# Fitting a nanobody to an acidic helix

How can a binder grip a surface crowded with carboxylates, which are costly to strip of water? The target, a cation transporter sequence from Streptomyces, posed this problem with an acidic helix flanked by a short strand and a partly hydrophobic N-terminal segment.

Target: MALFRRKQETETGPAVVLTVEGMHCSSCGLLIDDELEEVPGVRSARTDVRSRRSTIRLEEGATVDTDALVAAVQRAGDYKARPAD

Starting nanobody: EVQLQASGGGFVQPGGSLRLSCAASGYTFSLYRMGWFRQAPGKEREFVSAIRSIRRGTTYYADSVKGRFTISRDNSKNTVYLQMNSLRAEDTATYYCAPYPSGRYYRDEDAYDYWGQGTQVTVSS

The predicted pose of the binder on its target:
Amino acid sequence: MALFRRKQETETGPAVVLTVEGMHCSSCGLLIDDELEEVPGVRSARTDVRSRRSTIRLEEGATVDTDALVAAVQRAGDYKARPAD
Amino acid sequence: EVQLQASGGGFVQPGGSLRLSCAASGYTFSLYRMGWFRQAPGKEREFVSAIRSIRRGTTYYADSVKGRFTISRDNSKNTVYLQMNSLRAEDTATYYCAPYPSGRYYRDEDAYDYWGQGTQVTVSS
């Protein structure tokens, strides 16, 4: 249920995609996104429950350890994450 | 049906303080982040402050207000606040609150789709 708006353009810089298991509700993705965005160097994160994927956009010039992103997902709840590619 | 009611503005002398409130309705408040923007006459709307969801509640501030303004939220009242201290003439503007979802960057005006009427803050000697 989206707010009425134009689609946000994707910023430049690397994106990391994780596969996420254990999501049982439609709002699980929002909790995961909040934890991911606490990781230094993360600009934004969006988790899609249906596709079981989290897309993480990084700050320009940032380097973020994938293990830190996996840990962030696991801090949000009883979830498991791994790199998608 | 999304409604955002900003209030608490007014006329204040330099060095004074005001506390703005933004009451929200028409959506699940606790699921969305909130931002404050301001617009002075003849200028573009600019970012002031943002707060993420209640879980961690991380806050962000424009450099021009850092140390003087404090954002907070109360999910039980569907309300976000902006405590403004040490006010200066340059803070004179209409202040707007707006929700933004995850996956969008808080500094981007385009991240926010719904804006209320705002509340006027006037700082003058």
């Amino acid at each position: 249920m989206a707010l009425f708006r134009r689609k946000q353009e994707t910023e430049t810089g690397p994106a990391v995609v994780l596969t996420v298991e254990g999501m049982h509700c439609s709002s699980c993705g929002l909790l995961i996104d909040d934890e991911l965005e606490e990781v230094p160097g993360v600009r934004s994160a969006r988790t899609d429950v249906r596709s079981r994927r989290s897309t993480i956009r990084l700050e320009e010039g940032a380097t973020v350890d994938t293990d830190a992103l996996v840990a962030a997902v696991q801090r949000a709840g009883d979830y498991k994450a791994r790199p998608a590619d | 049906e999304v409604q955002l009611q900003a209030s608490g503005g007014g006329f204040v002398q330099p060095g004074g303080s005001l506390r703005l409130s933004c009451a929200a309705s028409g959506y699940t408040f606790s699921l969305y982040r909130m931002g404050w923007f301001r617009q002075a006459p003849g200028k573009e709307r600019e970012f002031v402050s943002a707060i993420r969801s209640i879980r961690r509640g991380t806050t962000y501030y424009a450099d021009s207000v850092k140390g003087r303004f404090t954002i907070s939220r109360d999910n039980s009242k569907n309300t976000v606040y902006l405590q403004m201290n040490s006010l200066r003439a340059e803070d004179t503007a209409t202040y707007y609150c707006a929700p933004y979802p995850s996956g969008r960057y808080y500094r981007d005006e385009d991240a926010y789709d719904y804006w209320g009427q705002g509340t006027q803050v006037t700082v003058s000697s």

All structures and binding outcomes here were computed, not measured. Residues are numbered sequentially along each chain, and mutations always belong to the binder. Each design was compared with the parent sequence, the best one up to that point.

## 1. Ser102Asn

Ser102 in CDR3 touched and hydrogen-bonded to target Asp33. The computed result for Ser102Asn was tighter binding, and it was carried forward. Asparagine kept both interactions, perhaps reaching the carboxylate more comfortably, while binder Arg55 gained packing against target Glu35.

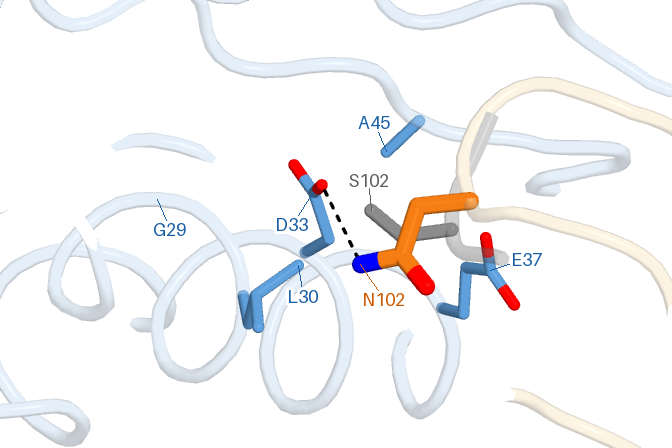
Ser102Asn near target Asp33, with the old side chain gray, the new one orange and target residues blue. In every panel, a dashed line is a polar contact in that particular model; the discussion ignores those that don't recur across predictions.

## 2. Ile54Lys + Pro99Ile + Tyr105Gln

Ile54 in CDR2 rested on target Leu30 and Leu31; in CDR3, Pro99 met target Phe4 and Tyr105 target Arg43. These mutations probably left the binder binding far less tightly. No reliable complex emerged. A charge against the leucines or the loss of proline's rigidity could have been responsible.

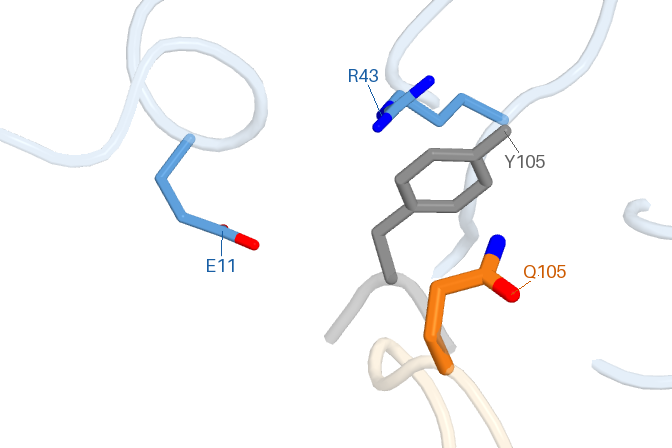
Tyr105Gln beside target Glu11 and Arg43.

## 3. Arg52Ser + Gly103Asp + Tyr114Trp

Arg52 in CDR2 formed salt bridges with target Glu37 and Glu38 and bonded to the Asp34 backbone. In CDR3, Gly103 paired with the backbone of target Ala45, and Tyr114 held target Leu3. This design ended up binding much worse in the prediction, with its placement uncertain. Removing a cation and adding an anion plausibly suited the acidic site poorly.

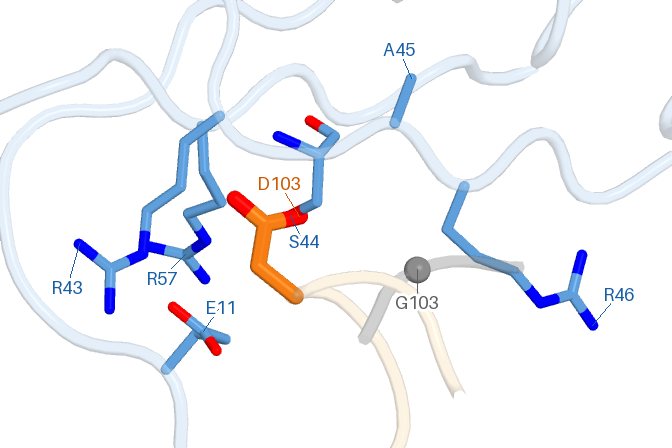
Gly103Asp, overlaid on the parent's pose, near target Ser44 and Ala45.

## 4. Pro99Arg + Tyr105Phe

Pro99 lay against target Phe4, and Tyr105 against target Arg43. Following these mutations, the binder was expected to bind less tightly. Phe105 preserved its contact, but Arg99 found no lasting partner, and binder Tyr114 and Arg55 lost packing on target Leu3 and Glu35, respectively. The proline replacement seemed the likelier cause.

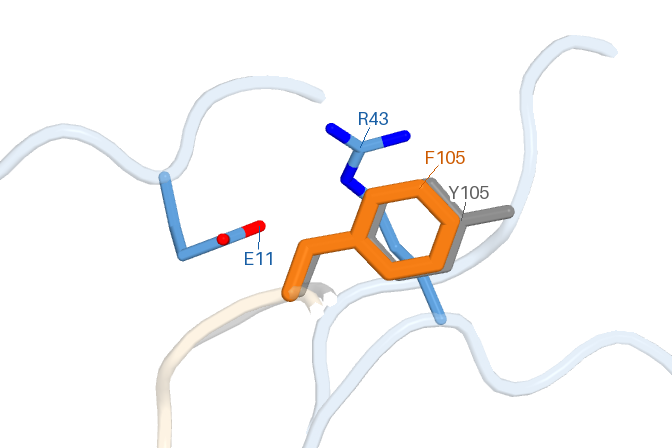
Tyr105Phe beside target Glu11 and Arg43.

## 5. Arg52Gly

Arg52Gly alone removed the side chain bridging target Glu37 and Glu38. In silico, affinity declined steeply relative to the parent sequence. No convincing pose remained, suggesting that these carboxylates needed a long, positive partner here.

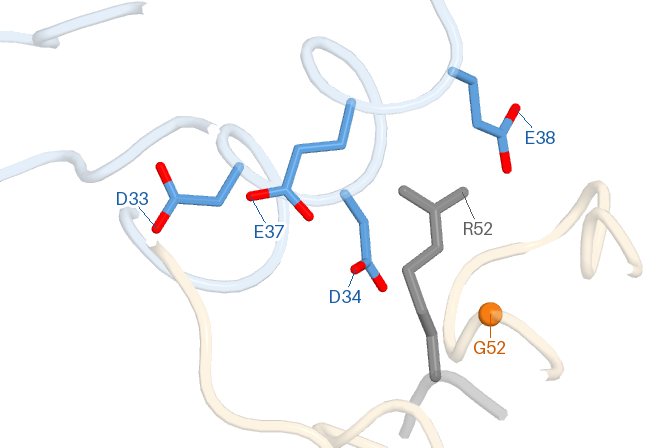
Arg52Gly facing target Asp34, Glu37 and Glu38.

## 6. Arg33Gln + Arg104Lys

Arg33 in CDR1 formed salt bridges with target Asp34 and Glu37, while Arg104 in CDR3 touched target Lys7. Much weaker binding was computed for the pair, with no dependable pose. Neutral glutamine cannot form salt bridges, making it the stronger suspect, although neither mutation was tested alone.

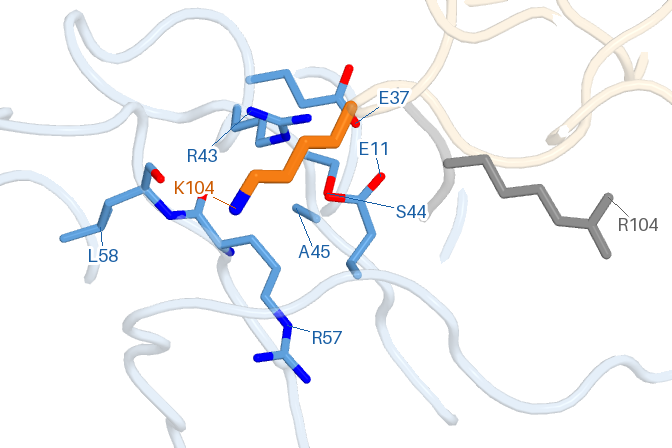
Arg104Lys, overlaid on the parent's pose, near target Glu37, Arg43 and Ser44.

## 7. Arg52Lys + Ile54Val + Thr58Tyr

In CDR2, Arg52 paired with target Glu37 and Glu38, Ile54 covered target Leu30 and Leu31, and Thr58 hydrogen-bonded to target Glu38. These mutations probably left the binder binding more tightly, and the design became the parent sequence.

Lys52 retained the salt bridges and Val54 the leucine contacts. Tyr58 lay across target Asp34, Glu35 and Glu38, hydrogen-bonding to Glu35, while binder Tyr60 gained a bond to Glu38. This broader coverage may have outweighed binder Arg55 losing target Glu35 and Ala76, but no mutation could take sole credit.

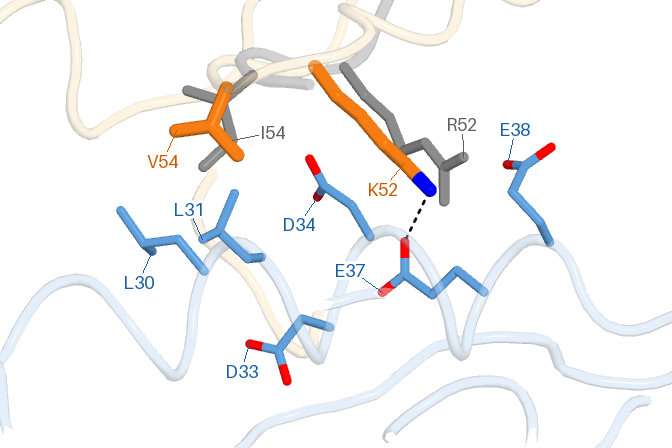
Arg52Lys and Ile54Val near target Leu30, Leu31, Glu37 and Glu38.

## 8. Leu31Phe + Tyr105Gln

Leu31 in CDR1 only grazed target Leu30, and Tyr105 leaned on target Arg43. This design ended up binding about as well as before in the model and was not kept. Phe31 packed against Leu30 and Gln105 still met Arg43, so an aromatic ring at binder position 105 appeared dispensable.

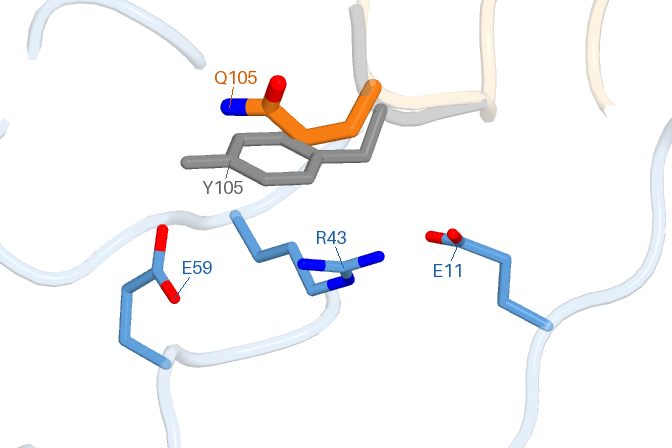
Tyr105Gln among target Glu11, Arg43 and Glu59.

## 9. Tyr114Gln

Tyr114 packed against target Leu3 and hydrogen-bonded to its backbone. Following Tyr114Gln, the binder was predicted to bind about as tightly as the parent sequence, which was retained. Glutamine made no persistent contact, and binder Tyr32 lost target Phe4. A new salt bridge between binder Asp108 and target Arg43 may have compensated.

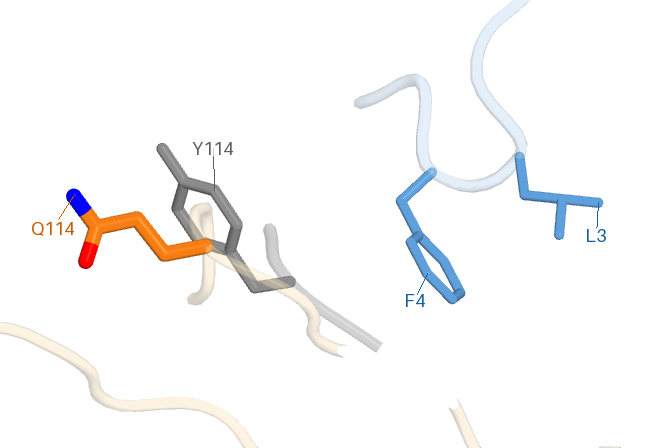
Tyr114Gln near target Leu3 and Phe4.

## 10. Gly57Arg + Asp113Asn

Gly57 in CDR2 had no regular partner, whereas Asp113 in CDR3 touched target Phe4 and Gln8. In silico, affinity improved, and both mutations were carried forward. Arg57 also lacked a steady contact, and Asn113 kept only Phe4. Binder Pro101 gained target Glu9, but binder Lys52 lost its bridge to Glu38. These contacts hardly explained the gain; a more positive overall charge may have helped.

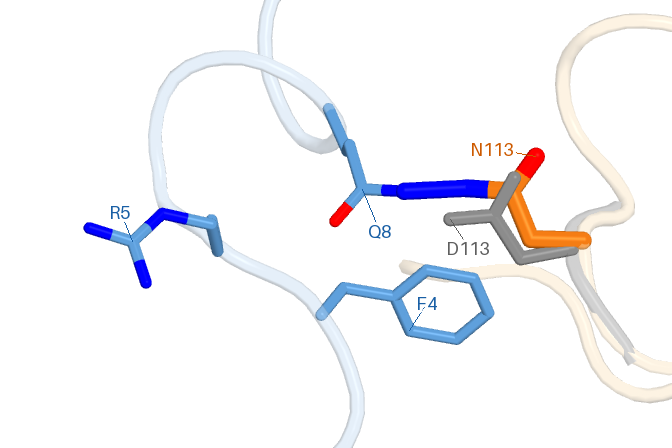
Asp113Asn near target Phe4, Arg5 and Gln8.

## 11. Gly103Arg + Tyr105His

Gly103 hydrogen-bonded through its backbone to target Ser44 and Ala45, and Tyr105 touched target Arg43. The computed result was far weaker binding, without a trustworthy pose. Since position 105 had tolerated glutamine, the likelier problem was a side chain at 103 obstructing the close backbone approach.

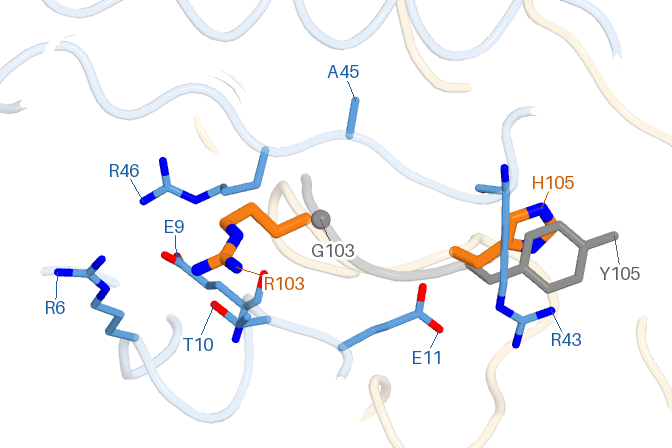
Gly103Arg and Tyr105His, overlaid on the parent's pose, near target Arg43 and Ala45.

## 12. Arg33Leu + Arg104Leu + Tyr114Met

Arg33 bridged target Asp34 and Glu37. Arg104 touched target Gln8 and Glu9, bonding to the Gln8 backbone, and Tyr114 covered target Leu3 and Phe4. These mutations probably left the binder binding much less tightly. The complex could not be placed reliably, plausibly because leucines offered the carboxylates neither charge nor hydrogen bonds.

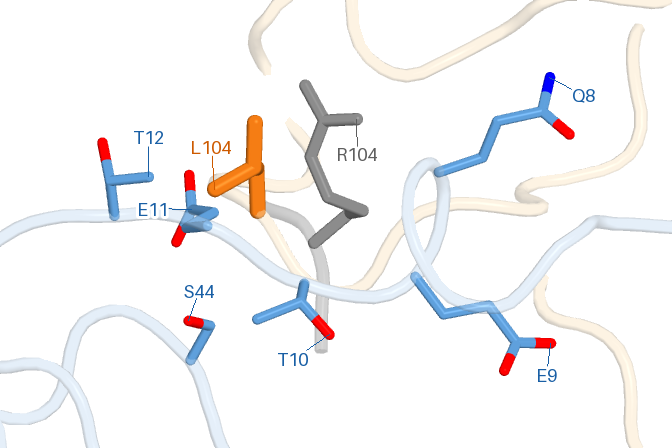
Arg104Leu, overlaid on the parent's pose, near target Gln8, Glu9 and Glu11.

## 13. Pro101Phe

Pro101 in CDR3 sat against target Phe4 and Glu9. With Pro101Phe, the binder ended up binding far worse in the prediction. No credible pose was found; the larger ring may have crowded the target, or the loop may have needed proline's constraint.

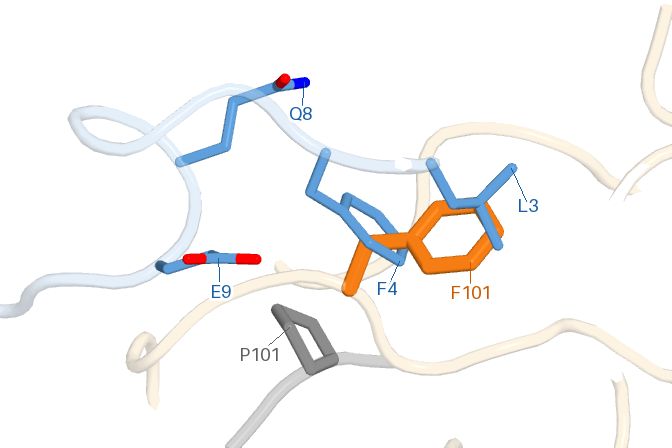
Pro101Phe, overlaid on the parent's pose, near target Phe4 and Glu9.

## 14. Pro99Ala

Pro99 now touched target Leu3. Following Pro99Ala, the binder was expected to bind much less tightly, and its position became uncertain. Isoleucine and arginine had also appeared here in poorer designs, suggesting that proline's shaping of CDR3 mattered more than side-chain size.

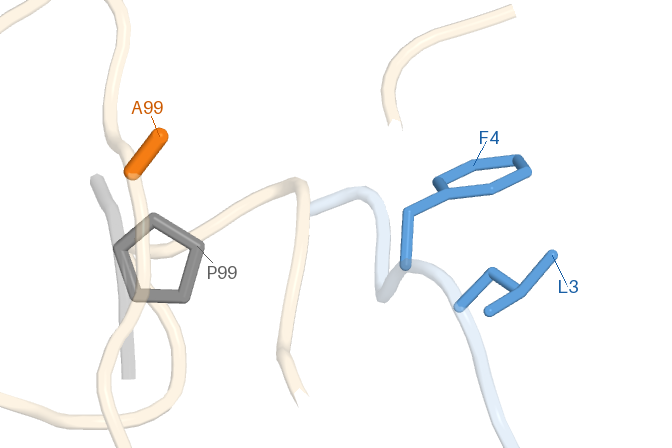
Pro99Ala near target Leu3 and Phe4.

## 15. Tyr58Phe + Arg104Asn + Tyr105Val

Tyr58 hydrogen-bonded to target Glu35, Arg104 held target Gln8 and Glu9, and Tyr105 met target Arg43. In silico, affinity declined relative to the parent sequence.

Phe58 kept its packing but lost the hydrogen bond, Asn104 switched to the backbones of target Glu37 and Arg43, and Val105 had no stable contact. Binder Val2 and Tyr32 released target Leu3, and binder Pro101 released Glu9. New salt bridges from binder Lys52 to Glu38, and from binder Arg55 and Arg57 to Glu35, apparently could not offset these losses.

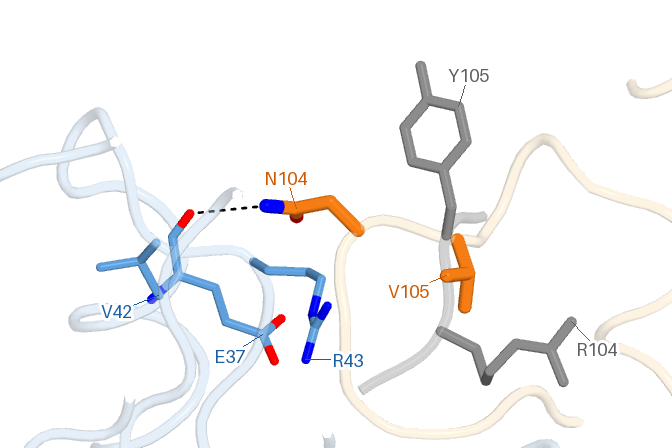
Arg104Asn and Tyr105Val near target Glu37 and Arg43, with the old binder overlaid on the new pose.

## 16. Tyr32Ala + Tyr58Asn

Tyr32 in CDR1 covered target Leu3 and Phe4 and bonded to the Leu3 backbone; Tyr58 spanned target Asp34, Glu35 and Glu38. Far weaker binding was computed, with no reliable pose. Removing aromatic surface from separate patches probably cost too much packing, though the individual contributions remained unknown.

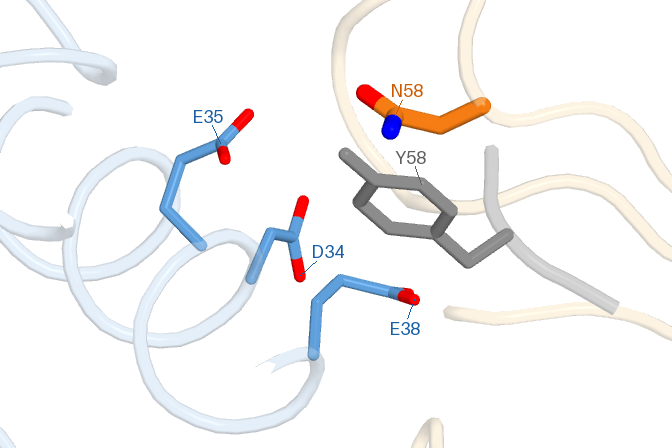
Tyr58Asn facing target Asp34, Glu35 and Glu38.

## What this target wants from a binder

Design 10 was the overall best, carrying Arg52Lys + Ile54Val + Gly57Arg + Thr58Tyr + Ser102Asn + Asp113Asn. It had a confidently modelled interface and was predicted to bind far better than the starting nanobody.

Final nanobody: EVQLQASGGGFVQPGGSLRLSCAASGYTFSLYRMGWFRQAPGKEREFVSAIKSVRRRYTYYADSVKGRFTISRDNSKNTVYLQMNSLRAEDTATYYCAPYPNGRYYRDEDAYNYWGQGTQVTVSS

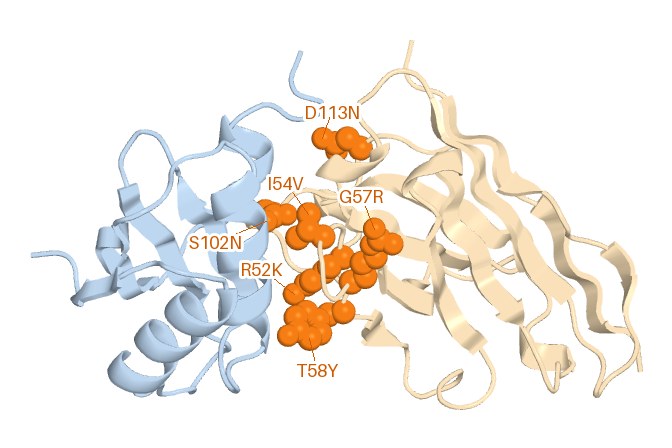
The final complex, with the target pale blue, the binder pale orange and the mutated side chains as orange spheres.

The predictions favored cations facing the acidic helix: binder Arg33 and a lysine or arginine at 52 against target Asp34 and Glu37, with binder Arg56 against Glu35. Around them, they favored a small hydrophobic residue at 54 for the target's leucines, tyrosine at 58 along the helix, and asparagine at 102 for target Asp33.

Elsewhere, the favored designs kept binder Pro99, Pro101 and Tyr32 against the target's N-terminal segment, Arg104 beside target Gln8 and Glu9, and Gly103 against the strand. Binder positions 31, 105 and 114 appeared more forgiving.

The predictions argued most directly against stripping the side chain from position 52 or replacing either proline. Neutralizing Arg33, adding bulk at 103 and shrinking Tyr32 or Tyr58 also looked unfavorable, although those mutations were tested only in combination.